# Fitting a minibinder to the helices and strand of quinol monooxygenase

A site built from both helices and a β-strand poses a mixed chemical problem. On this bacterial quinol monooxygenase, small alanines and larger hydrophobic side chains lay among charged residues and polar backbone groups. A binder had to cover the nonpolar surface without stripping polar atoms of water and leaving them unpaired. All structures and binding changes described here were computational predictions rather than experimental observations.

Target sequence: MIHVVATVELNPGTREAFLAEFNKLVPTVLAEVGCVSYTPTIDFEPAIPGQTAMGPDRVVVVEQWQSIENLAAHGAAPHMKAYRQAVKPYVRGMELRILQAA

Starting binder: SNLSPEGQKTAKTVRKYLKDLKAYAKSEEGDPFFIIVHAGILATIAKKIGATDLEQEIIKAFLQ

The binder had 64 residues, so every residue numbered higher belongs to the target. Its first helix faced target A72, A73, A76 and R84, and the following loop reached Q85 and K88. Its second helix ran from the target strand, at M94 to I98, toward I68 and E69. Each mutant was made from the parent, the best design up to that point, and compared with it.

## The second helix and the connecting loop

The first mutant was E29Y+I45M+K48R. In the parent, E29 lay against target Q85 and K88, I45 touched I68 and E69, and K48 formed a salt bridge with E69. The modelled interface was plausibly about as stable as before, and the parent was retained. Y29 and R48 kept their predecessors' partners, while M45 traded I68 for A72. Elsewhere, binder F34 gained G75 and I41 lost I98, so small gains and losses may have cancelled.

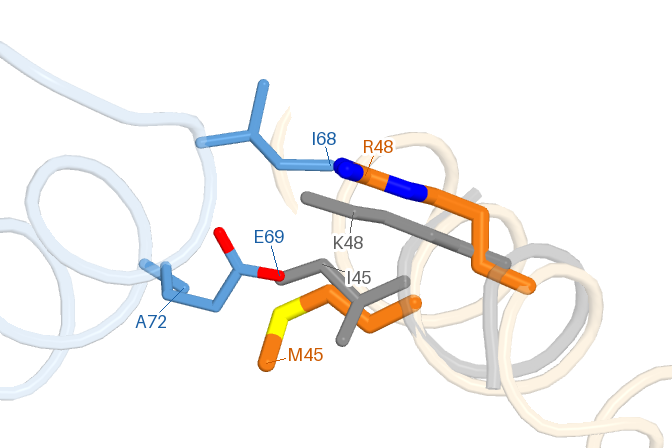
I45M and K48R beside target I68, E69 and A72, with old side chains gray, new ones orange and target residues blue. Each close-up shows one of several predicted models, with close polar atoms joined by dashes; the text goes by what most predictions agree on, which may be fewer bonds.

I45S placed a small hydroxyl-bearing side chain where isoleucine had met target I68 and E69. The takeaway was that predicted binding deteriorated sharply. No reliable binding arrangement emerged, plausibly because serine supplied too little nonpolar surface to cover I68.

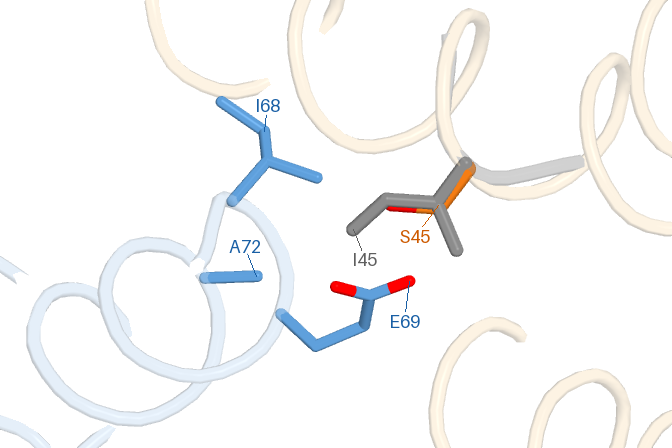
I45S, laid onto the parent's pose, with target I68, E69 and A72.

E28K+E29P+F33Y altered E28, whose backbone hydrogen-bonded to target K88, along with E29 beside Q85 and K88, and F33 on M94 and E95. With these mutations in the binder, predicted affinity fell. K28 only grazed K88, P29 made no lasting contact, and F34 lost M94. Y33 lay on E95 and L96 and hydrogen-bonded to the L96 backbone, but the losses around it may have outweighed that bond.

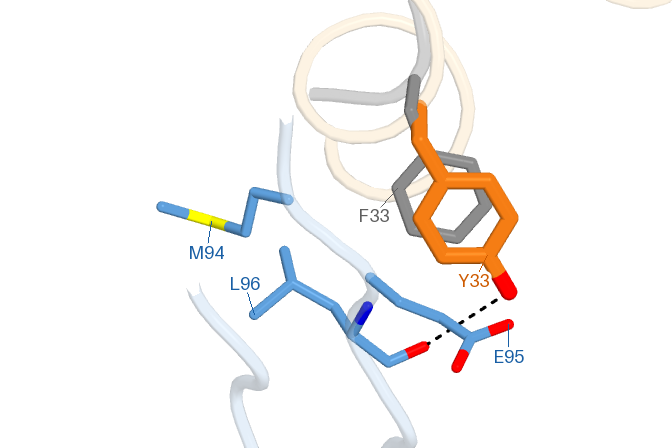
F33Y with target M94, E95 and L96.

E28D+F33L+F34T shortened the loop residue bonded to target K88 and replaced two rings, F33 on M94 and E95, and F34 on R84 and M94. So altered, the binder was expected to hold the target far more loosely. It could not be placed with confidence. Removing adjacent aromatic side chains probably cost packing, although no single mutation could be blamed.

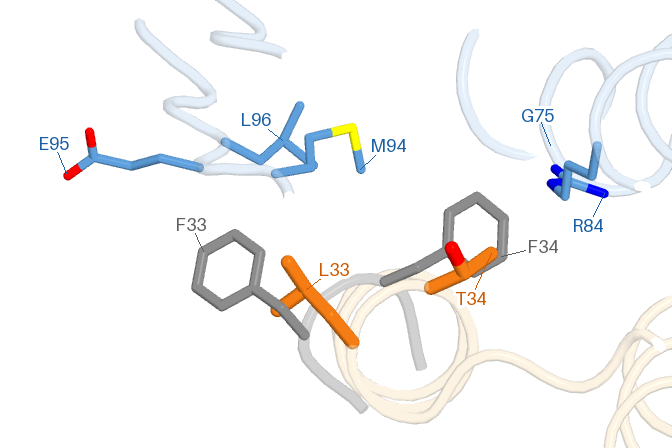
F34T and F33L with target G75, R84, M94, E95 and L96.

I45L exchanged the isoleucine on target I68 and E69 for its isomer. Against the parent, this mutant was predicted to bind far more weakly, and it yielded no dependable complex. Leucine matches isoleucine in size but branches one carbon farther out, so shape seemed to matter. The flexible methionine, tolerated earlier alongside other mutations, may have adapted where leucine could not.

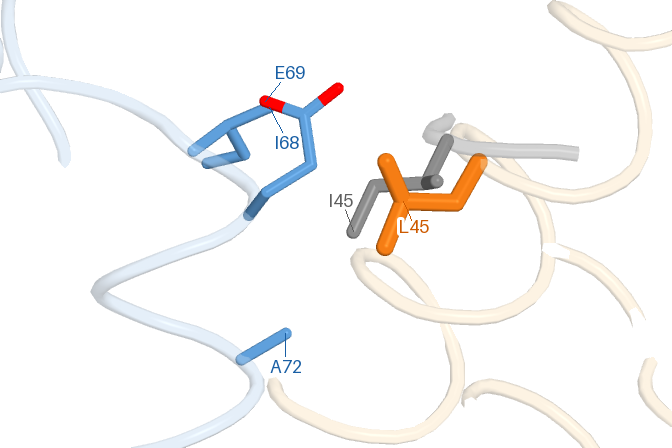
I45L with target I68, E69 and A72.

## The target's alanine patch and neighboring strand

Y17G+D20E+E29R changed Y17, which covered target A72, A73 and A76, together with D20, which brushed A76, and E29 beside Q85 and K88. In the model, these mutations appeared to leave the binder much worse at binding, with its position unresolved. Glycine removes the ring and tends to destabilize helices, a plausible cause that could not be separated from the other two mutations.

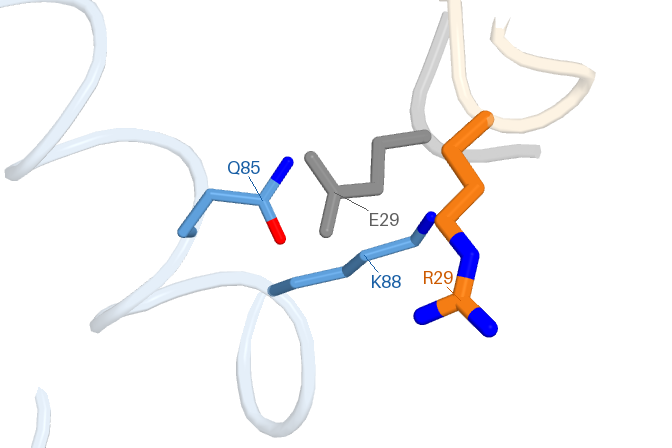
E29R with target Q85 and K88.

I41M replaced an isoleucine nestled among target I68, L71, A72 and I98. The resulting interface was predicted to be less stable. M41 kept the other partners but lost A72, suggesting that a compact, branched side chain filled this hydrophobic site better than a long, flexible one.

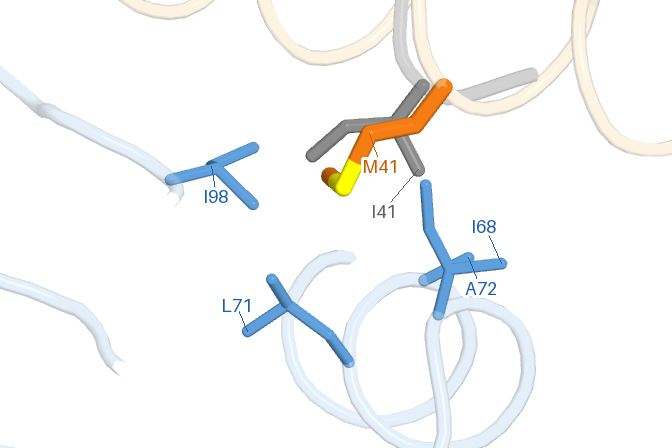
I41M with target I68, L71, A72 and I98.

Y17L+D20K+F33E replaced the tyrosine over target A72, A73 and A76, the aspartate just reaching A76, and the phenylalanine on M94 and E95. Here predicted binding improved greatly, and the mutant became the parent. L17 kept A72 and A73, while K20 settled against A76. E33 lay along M94, E95 and L96 and hydrogen-bonded to the L96 backbone, and neighboring F34 exchanged R84 for G75. A carboxylate can accept a hydrogen bond from an exposed strand amide, which offered one explanation, though this mutant alone could not assign the credit.

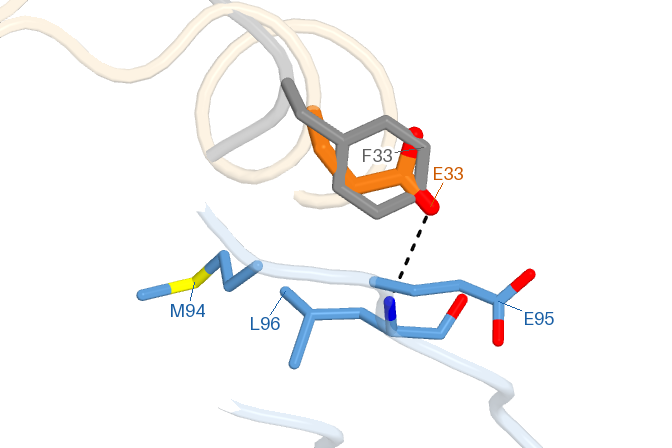
F33E with target M94, E95 and L96.

E33F restored only the phenylalanine, replacing the glutamate that spanned target M94 to L96 and bonded to the backbone. With the ring back in the binder, computed affinity fell steeply. F33 scarcely reached M94 and V37 lost I98, although F34 regained R84. This single reversal showed that E33 mattered in the new parent, probably because it could pair with the strand backbone as a phenyl ring cannot.

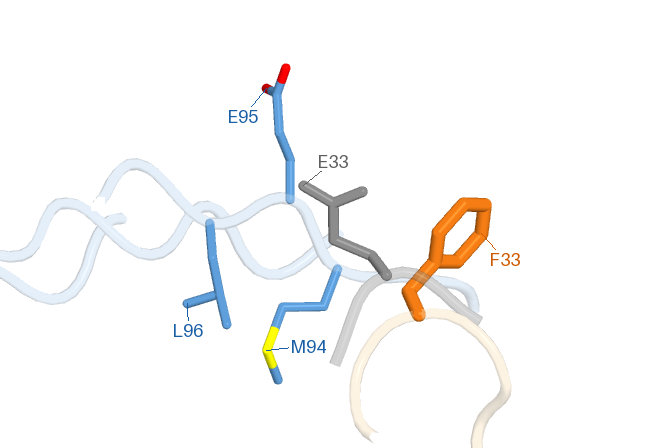
E33F with target M94, E95 and L96.

## Along the second helix

E33V+I45V put valine both at the glutamate bonded to target L96 and at the isoleucine on I68 and E69. Carrying both, the binder was predicted to bind more loosely. V45 kept the same partners, whereas V33 touched M94 and E95 but lost L96 and its hydrogen bond. Binder F34 gained packing against R84, and K48 against E69. The missing bond was a likely cost, though the smaller side chain at position 45 may also have contributed.

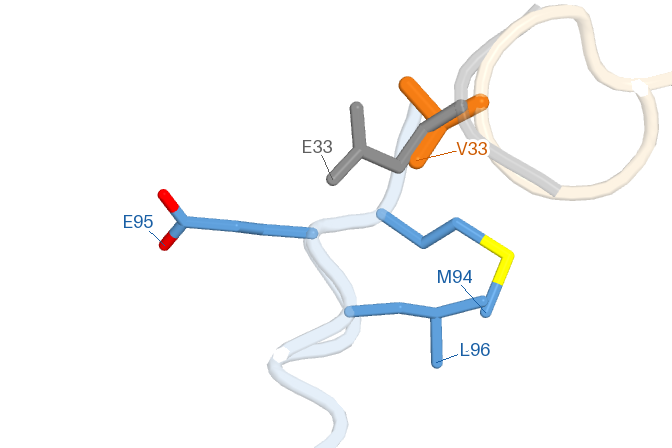
E33V with target M94, E95 and L96.

L42F enlarged a leucine that only skimmed target A72. Compared with the parent, the mutant bound more weakly in the prediction. F42 did rest against A72, so the contacts did not explain the decline, and fuller contact was evidently no guarantee of a better design.

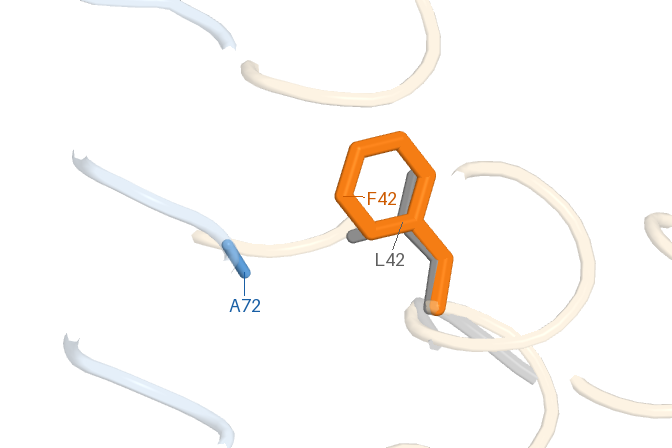
L42F with target A72.

E29D+I45R shortened the loop glutamate, then resting on target Q85, and put a positive charge in place of the isoleucine on I68 and E69. In the model, the pair appeared to leave the binder far worse at binding, and no trustworthy complex was obtained. Arginine might in principle have paired with E69, but the earlier sensitivity of position 45 suggested a poor fit. A cost from E29D remained possible too.

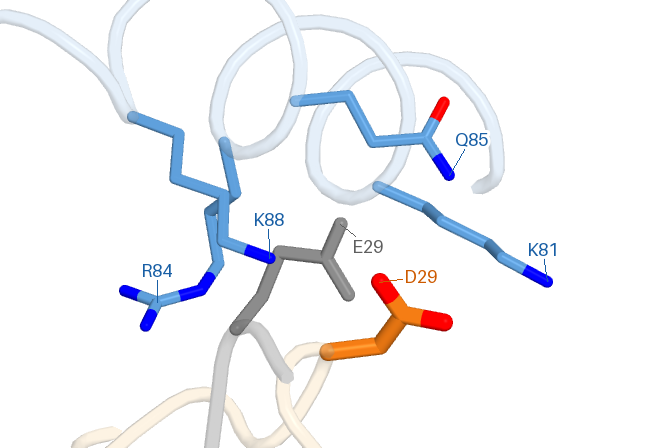
E29D with target K81, R84, Q85 and K88.

## The first helix

E6K+Y24I reversed the charge of a residue with no persistent target contact and replaced a tyrosine lying against target R84. The modelled interface was plausibly more stable, and this mutant became the parent. K6 still made no steady contact, I24 lightly touched G75 and R84, and E33 lost its packing against L96. These contacts did not account for the gain. Altered overall charge or packing within the binder could have contributed, and neither mutation was tested alone.

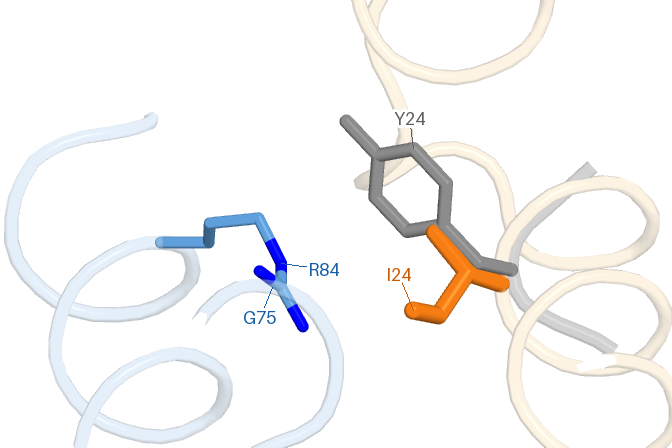
Y24I with target G75 and R84.

L17Y returned tyrosine to the position where leucine touched target A72 and A73. The result was that predicted binding improved, and the mutation was carried forward. Y17 reached A76 as well, K20 gained a hydrogen bond to the A76 backbone, E29 met R84, and E33 again lay against L96. The broad ring probably covered the shallow alanine surface better. This suggested that the earlier triple mutant had succeeded despite Y17L.

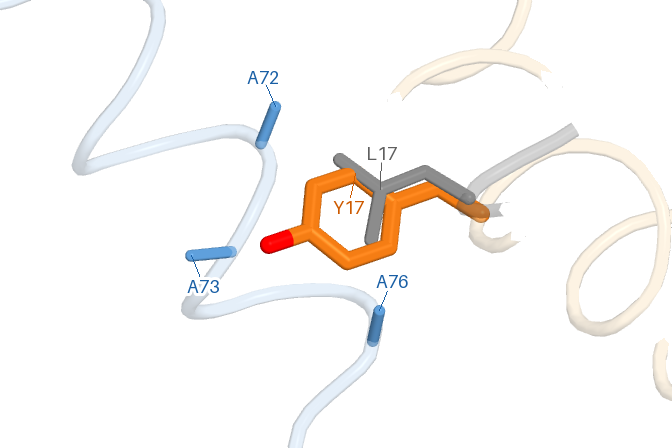
L17Y with target A72, A73 and A76.

## The interface rim and the strand

E28V+L42R changed two residues at the margin, E28 barely reaching target K88 and L42 barely reaching A72. When both mutations entered the binder, expected affinity fell greatly, and its placement became uncertain. Such faint original contacts offered little explanation. The mutations may instead have disturbed the binder's own loop or helix packing.

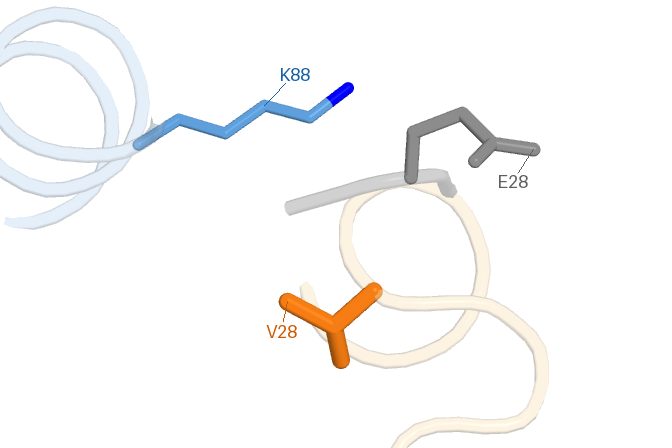
E28V, laid onto the parent's pose, with target K88.

E33F+F34Y replaced the glutamate bonded to the target strand at L96 and added a hydroxyl to the ring resting on G75. With these changes, the binder was predicted to hold the target far more loosely, and the parent was kept. Y34 hydrogen-bonded to R84 and the G75 backbone and touched M94, while binder D31 gained G93 and E29 lost R84. F33 lay on E95 and L96 without the backbone bond. The new polar contacts apparently could not make up for losing the glutamate.

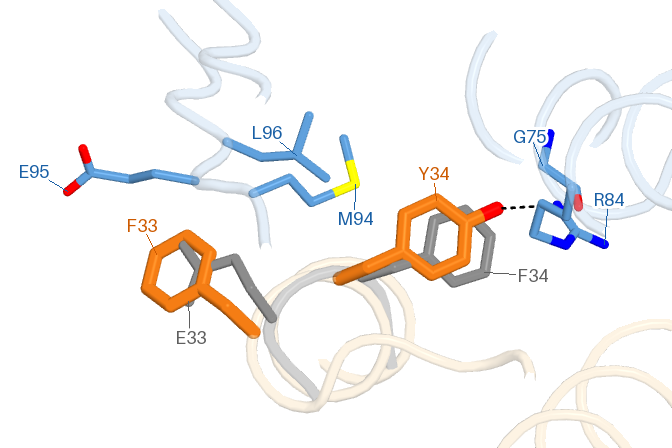
F34Y and E33F with target G75, R84, M94, E95 and L96.

## The whole interface

The best design was the parent produced by L17Y. It differed from the start by E6K+D20K+Y24I+F33E, had a confidently modelled interface, and was predicted to bind far better.

Final binder: SNLSPKGQKTAKTVRKYLKKLKAIAKSEEGDPEFIIVHAGILATIAKKIGATDLEQEIIKAFLQ

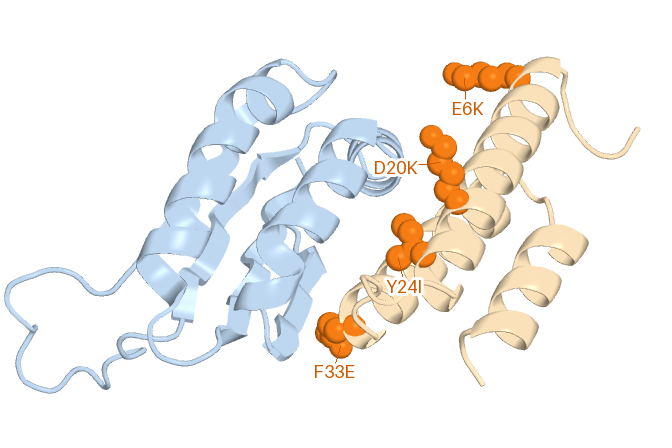
The final complex, with the target pale blue, the binder pale orange and side chains that differ from the start as orange spheres.

The predictions favored a binder that paired with the target's backbone while fitting its nonpolar surface closely. The clearest preferences were glutamate at binder position 33, bonded to the target L96 backbone, tyrosine at 17 across the alanine patch, and isoleucines at 41 and 45 around target I68. Supporting contacts, never tested individually, came from K20 on A76, I24 on R84, E29 along R84, Q85 and K88, D31 on M94, F34 on G75, V37 on L96 and I98, and the K48 salt bridge to E69.

The predictions disfavored phenylalanine at binder position 33, methionine at 41, phenylalanine at 42, and serine or even leucine at 45. Combined mutations also counselled caution with glycine at 17, proline at 29, arginine at 42 or 45, and replacement of E28 or F34. Overall, they favored a hydrogen-bond acceptor at the strand and well-shaped nonpolar side chains over the helices, rather than added bulk alone.